# Side-chain swaps in a minibinder against 3-hydroxydecanoyl-[acyl-carrier-protein] dehydratase

The target was 3-hydroxydecanoyl-[acyl-carrier-protein] dehydratase from Alphaproteobacteria, an enzyme of bacterial fatty acid synthesis. The site comprised a β-strand, neighbouring helical segments and several loops.

Target sequence: MPNPHDFHTPQPSYTRDELLRSSEGGYFGPGNAQLPAPPMLMMDRITEISLDGGEFGKGHVVGELDIVPGHWFFDCHYRGDAMMPGSLGLDAMWQMIGYWLGWSGSPGKGRAIGVGEVECTGTITPETRRVRYEVAMRMVRRGKLVLGIADGRVLADGACVFTAKDMRVGLTKAVD

Starting sequence of the 65-residue binder: MKELIEKTLKEFRKRSKEEGYSPLSANAYVLKKEGKRYLVVFMYRAKRVNGEVKPDNLVARIPLN

Folding the sequences together gives this model.
């Protein structure tokens, strides 16, 4: 798999149009990191991404999702009682870890492996204006498989509603 | 716990086949809420209706006490 940096020069932030291009494949090179396409893409933008930010000083990603009444998950979760599933917030943060790994120069396509501790302290409803995802990289293990480990939280209009510790995303490398 | 996840995902796949959905991704995690612990198993799925992708999700929240 090619070096992601041969295909994309890292930026400190990304617009929705740029994230949509990432979802089409090949943004970081063939076989490398790729965001899911709508409707599974769970962020409208990345407002901050760095190699050395975050609580641990080892990198971070901050993303946002603007809440609109027409989001598909409000139609099915739950009928008559609309709320964003907590698992979509977790999935968004897994997407962001995978993006960070490719952005940082690691080849391979990501998959969510797991998470440690998750706590829910609130809900996201159609009255919410904006969701913010904050992901802090704890470490990257670089071997046959690249493994990113991070902590994160989800904020609804500035109030923390969900936390996750030891989120794990692995990249599969192609054999050269 | 691994067996419970696998049983739940098997049921989700069976239900998805019966309802005409393709599974997209699935995962599980342990949730702490109000002093209680739950195994949350979830699946995202979709089907095409007149060329349009119609997404959906299945969620099970299983007490662990």

All structures and binding outcomes described here were computed, not measured. The binder's first strand ran along target residues V118 to C120, its second lay against target M40, W72, S87 and L88, and its third reached target P39 and W72. Each mutant was compared with the parent sequence, meaning the best design up to that point.

## 1. N27S and Y29I

On the binder's first strand, N27 rested on target W94, and Y29 on target S87, L90, V115 and V118. Together the swaps were predicted to destabilize the complex severely. No reliable binding arrangement emerged. The shorter side chains may have left this largely nonpolar surface poorly covered, although their effects could not be separated.

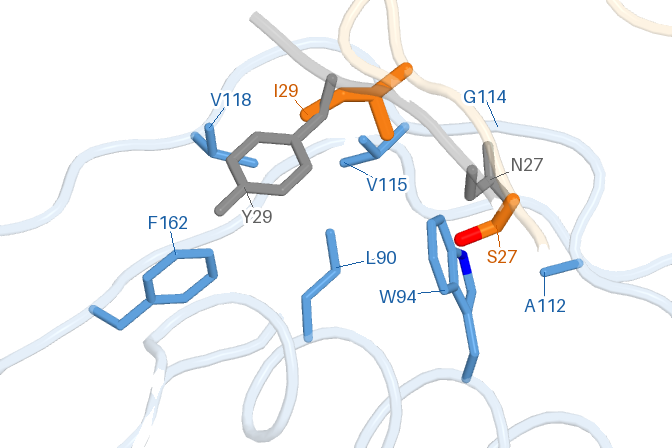
N27S and Y29I near target L90, W94, V115 and V118, with old side chains in gray, new ones in orange and target residues in blue. In every panel, a dashed line is a polar contact in that particular model; the discussion ignores those that don't recur across predictions.

## 2. N57A

Binder N57, on the third strand, only grazed target W72, C76, H77 and P85. The mutant was a better predicted binder and became the parent sequence. A57 settled against target W72, and binder L24 gained contact with target M40. A methyl group probably suited the tryptophan ring better than a polar amide, which is costly to bury without hydrogen bonds.

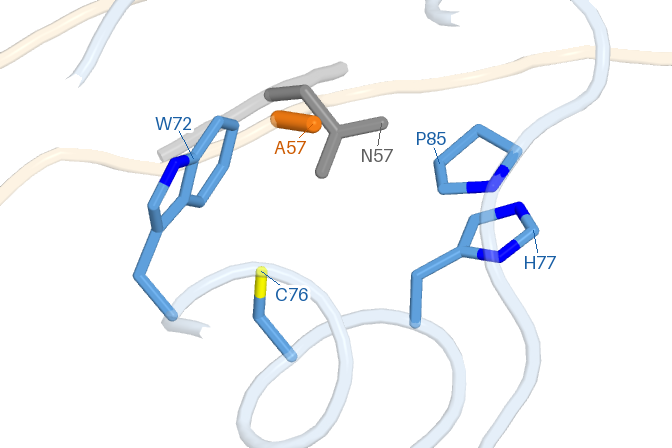
N57A with target W72, C76, H77 and P85.

## 3. L31I and D56L

Binder L31 lay along target V118, E119 and C120, while D56, on the third strand, touched target C76. The predicted effect was strongly negative. L56 still met C76, but I31 lost E119. Elsewhere, binder Y44 lost hydrogen bonds to target S87 and L88, and L24 left target M40, despite new contacts by binder Y29 and F42. Isoleucine's branching near the backbone may have shifted the fit, but D56L could also have contributed.

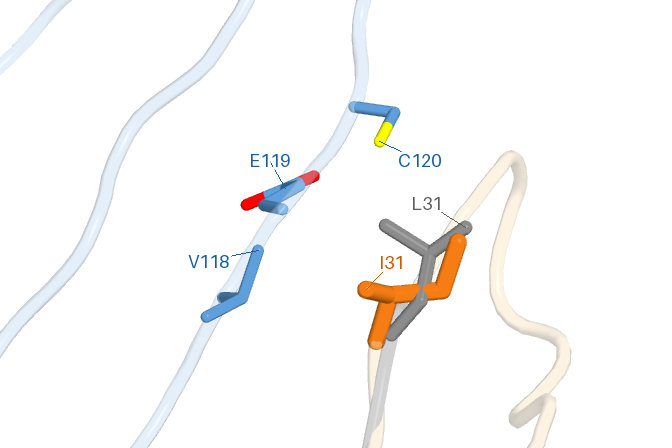
L31I beside target V118, E119 and C120.

## 4. K32G

Binder K32 joined the first strand to the target through backbone-to-backbone hydrogen bonds with V118 and C120. The glycine mutant was predicted to bind far more weakly, and it could not be placed on the target with confidence. Glycine can make the same bonds, but its flexibility and low strand propensity probably undermined the pairing.

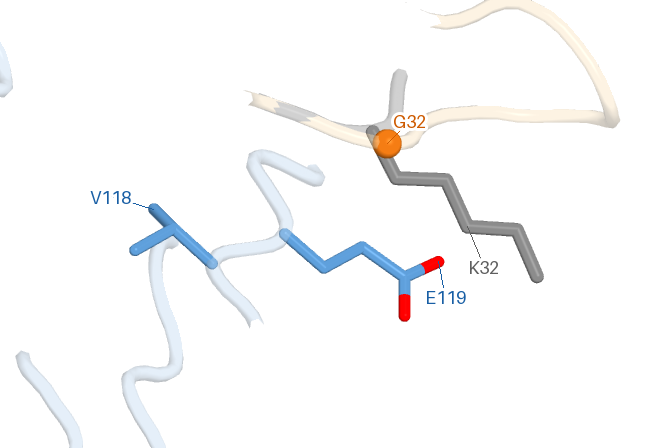
K32G, overlaid on the parent's pose, with target V118 and E119.

## 5. L24P and F42Q

Binder L24, on the first strand, contacted target M40, and F42, on the second, contacted target S87. This mutant was a much poorer predicted binder, with no dependable model of its complex. Proline lacks a backbone amide hydrogen and may have distorted the strand, while glutamine replaced a nonpolar ring with a polar group. Either could explain the loss.

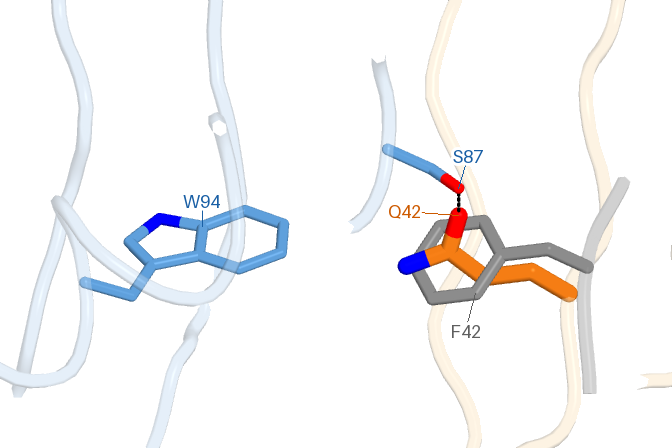
F42Q near target S87 and W94.

## 6. K32Y and F42H

These swaps altered binder K32, whose backbone paired with target V118 and C120, and F42, which leaned on target S87. They were predicted to destabilize the complex greatly, and the binder's position became uncertain. Tyrosine usually suits strands, so its bulk or the greater polarity of histidine seemed likelier causes than backbone flexibility.

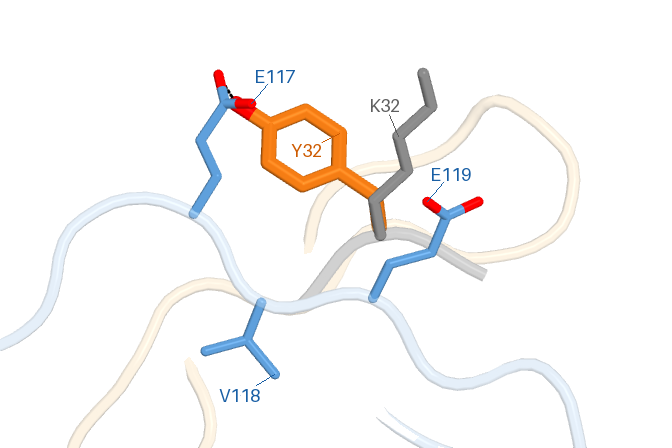
K32Y alongside target E117, V118 and E119.

## 7. Y29K and Y44F

Binder Y29 touched target S87, L90 and V118 and hydrogen-bonded to the S87 backbone. Binder Y44 lay against target M40, W72, S87 and L88, with hydrogen bonds to the last two. Replacing both had a large negative predicted effect and left no trustworthy contacts to inspect. A lysine charge beside L90 and V118 was a plausible cause, but it was not tested alone.

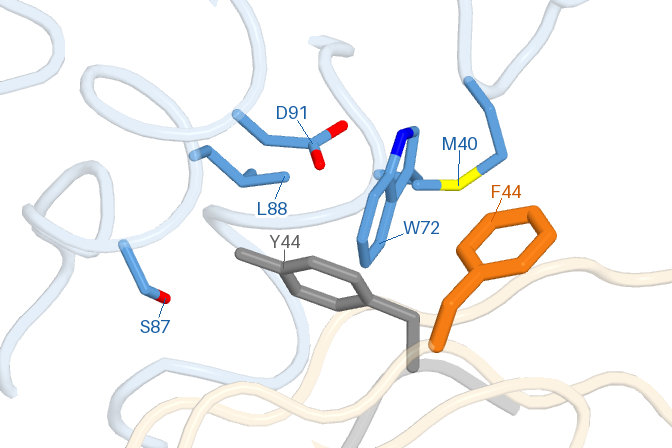
Y44F, superposed on the parent's pose, with target M40, W72, S87 and L88.

## 8. K32W and F42L

In the parent sequence, K32 held the target backbone at V118 and C120, and F42 covered target S87. The mutant was predicted to bind much more weakly. It had no well-defined place on the target. Tryptophan may have crowded the paired strands, or leucine may have failed to replace the flat face of phenylalanine.

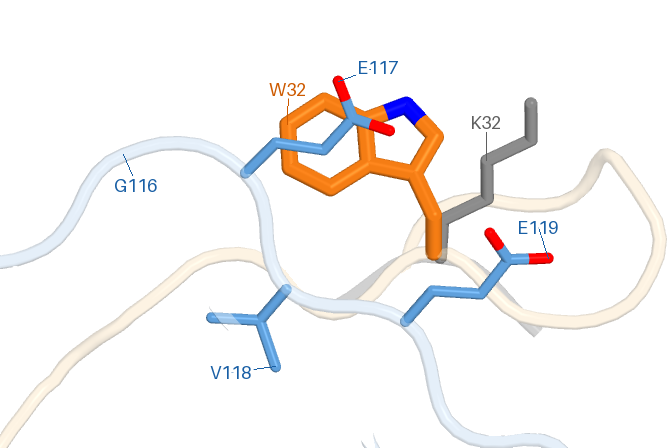
K32W, placed in the parent's pose, beside target G116 to E119.

## 9. F42I and Y44F

Both swaps fell on the binder's second strand, where F42 met target S87 and Y44 spanned target M40, W72, S87 and L88. The result was a far poorer predicted binder. I42 still touched S87, while F44 kept M40, W72 and L88 but lacked the tyrosine's hydrogen bonds. Binder A57 also lost target W72. Branched isoleucine may have been a poor substitute for the ring at position 42, though neither swap was isolated.

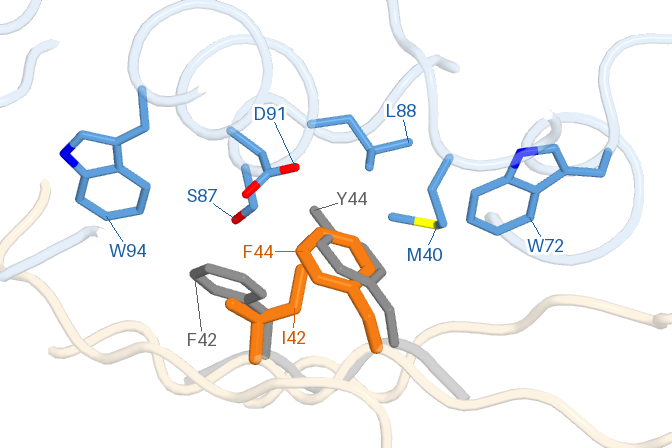
F42I and Y44F among target M40, W72, S87 and L88.

## 10. Y29F and D56N

Binder Y29 sat against target S87, L90 and V118, with a hydrogen bond to the S87 backbone, and D56 touched target C76. Predicted binding was essentially unchanged, so the parent sequence was retained. F29 lost the hydrogen bond but kept the packing and added target V115, while N56 only brushed target W72 and C76. This suggested that the ring at position 29 mattered more than its hydroxyl.

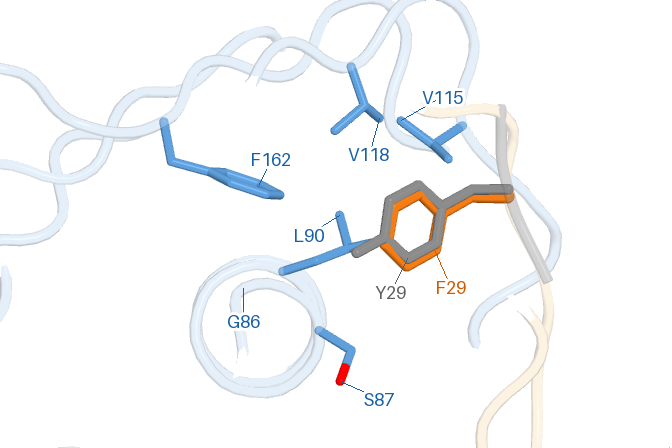
Y29F with target S87, L90, V115 and V118.

## 11. Y29S and P55I

Binder Y29 covered target S87, L90 and V118, and P55, on the third strand, rested on target P39 and W72. The swaps were predicted to destabilize the complex substantially, and no credible bound structure was obtained. Serine was probably too small to fill the ring's place, although losing proline's rigidity may also have mattered.

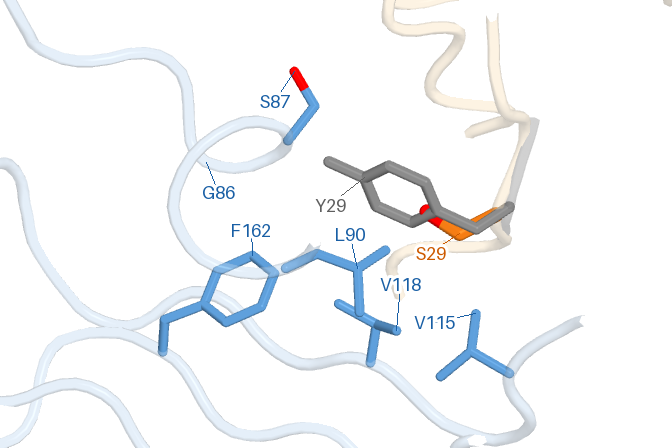
Y29S, overlaid on the parent's pose, near target S87, L90, V115 and V118.

## 12. Y29H and K33Q

On the binder's first strand, Y29 contacted target S87, L90 and V118, and K33 contacted target C120. This mutant was predicted to bind far more tightly, and both swaps were carried forward. H29 hydrogen-bonded to S87 while staying against L90 and V118, and Q33 kept C120. Binder F42 gained target L88, whereas L24 left target M40 and Y44 lost its hydrogen bonds to target S87 and L88. A compact polar ring may have suited the mix of serine and nonpolar residues around position 29, but removing the charge at position 33 could also have helped.

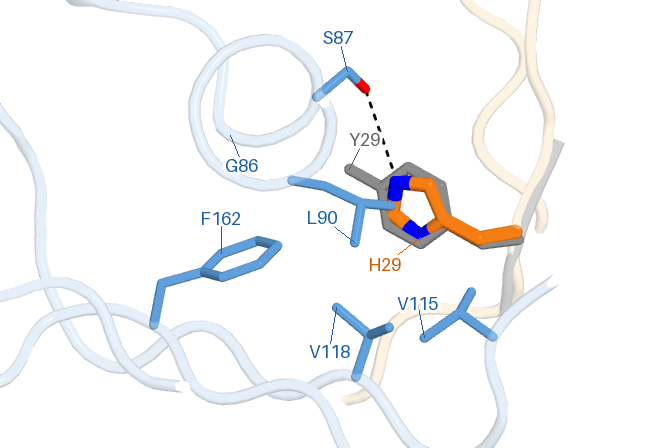
Y29H among target S87, L90, V115 and V118.

## 13. V53L

Binder V53, on the third strand, had no consistent contact with the target. The predicted effect of leucine was neutral, and the swap was not kept. L53 just reached target P39, and binder K32 gained contact with target E117. These additions were apparently too marginal to matter.

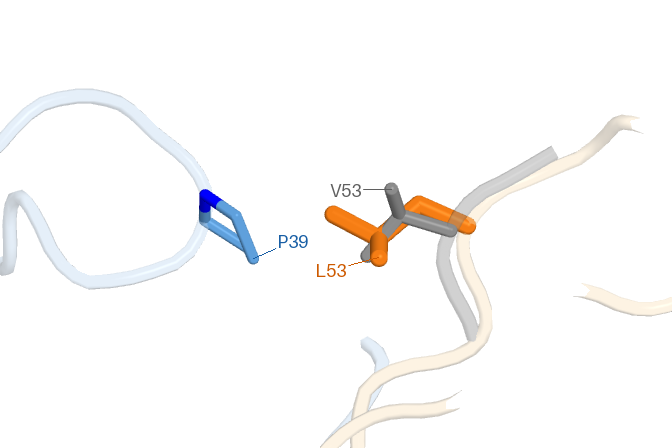
V53L next to target P39.

## 14. Y44P and P55Y

Binder Y44 now touched only target M40 and W72, while P55 lay on target P39 and W72. The mutant was predicted to bind about as tightly as the parent sequence, which stayed in place. P44 kept only M40, Y55 met both P39 and W72, and binder L24 regained target M40. Tyrosine at position 44 thus appeared dispensable in this background, unless the two swaps offset each other.

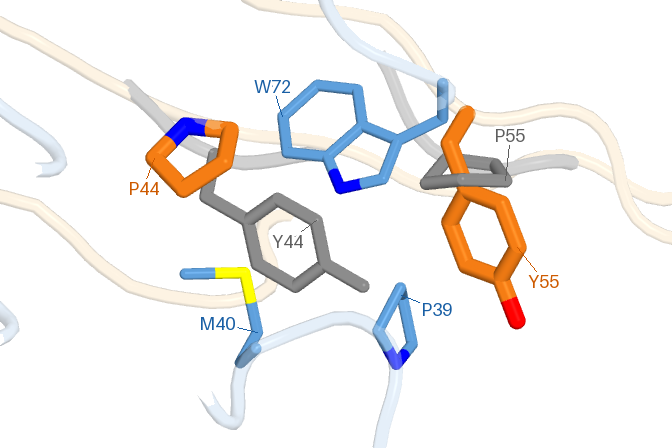
Y44P and P55Y with target P39, M40 and W72.

## 15. L31W and A57F

Binder L31 lined target V118, E119 and C120, and A57 abutted target W72. Enlarging both had a strongly negative predicted effect. The interface could no longer be modelled reliably. One or both rings probably exceeded the space available between the proteins.

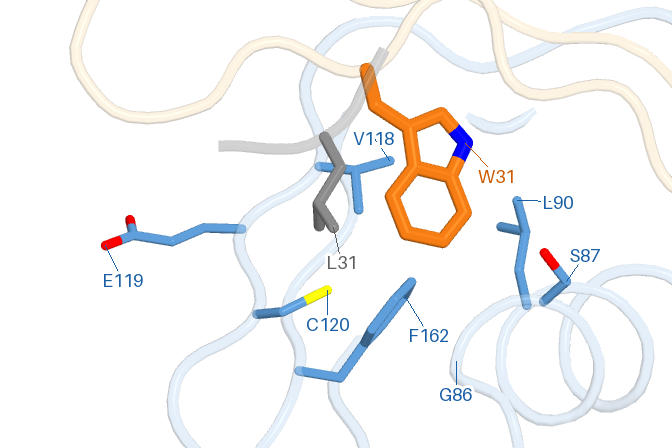
L31W near target S87, L90, V118, E119 and C120.

## 16. Y44A and V53L

Binder Y44 rested on target M40 and W72, whereas V53 made no lasting target contact. The swaps were predicted to stabilize the complex, and both were kept. A44 retained M40, L53 lay against target P39, and binder L24 returned to target M40. Because V53L alone had been neutral, the gain probably required Y44A, by itself or together with leucine. Removing the large ring may have let the neighbouring residues settle against this target loop.

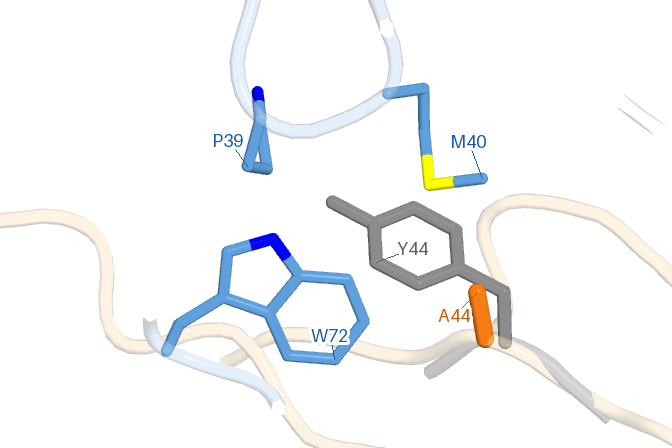
Y44A beside target P39, M40 and W72.

## The best design and the target's preferences

Mutant 16 was the best design overall and a far better predicted binder than the starting sequence. It carried Y29H, K33Q, Y44A, V53L and N57A, and its interface was modelled with confidence.

Final sequence: MKELIEKTLKEFRKRSKEEGYSPLSANAHVLKQEGKRYLVVFMARAKRVNGELKPDALVARIPLN

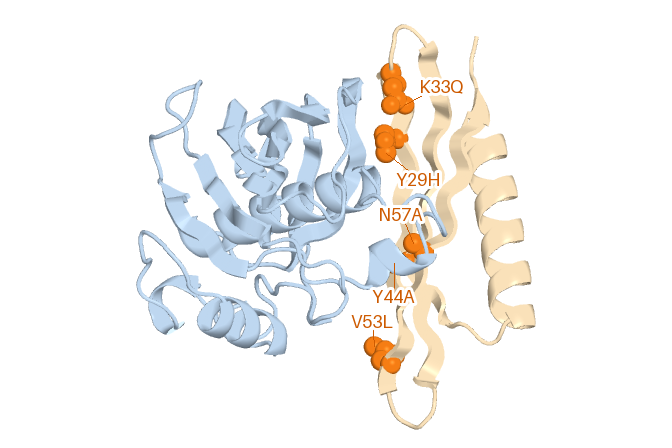
The final complex, with the target in pale blue, the binder in pale orange and side chains that differ from the start as orange spheres.

The predictions favored a binder whose first strand paired with target V118 and C120 through the backbone of K32, flanked by leucine at position 31 and glutamine at 33. At binder position 29 they favored a ring against target S87, L90 and V118, with histidine in the best design and tyrosine or phenylalanine also tolerated. Binder N27 covered target W94, and F42 covered target P85, S87 and L88. Every mutant lacking F42 was a much poorer predicted binder, although each carried a second swap.

Around target P39, M40 and W72, the predictions favored small nonpolar side chains at binder positions 44 and 57, accompanied by L24, L53 and P55. The clearest thing to avoid was glycine at position 32. With less certainty, because the swaps came in pairs, the predictions also disfavored nonaromatic residues at 29, replacement of L31, proline at 24, and bulky rings at 32 or 57.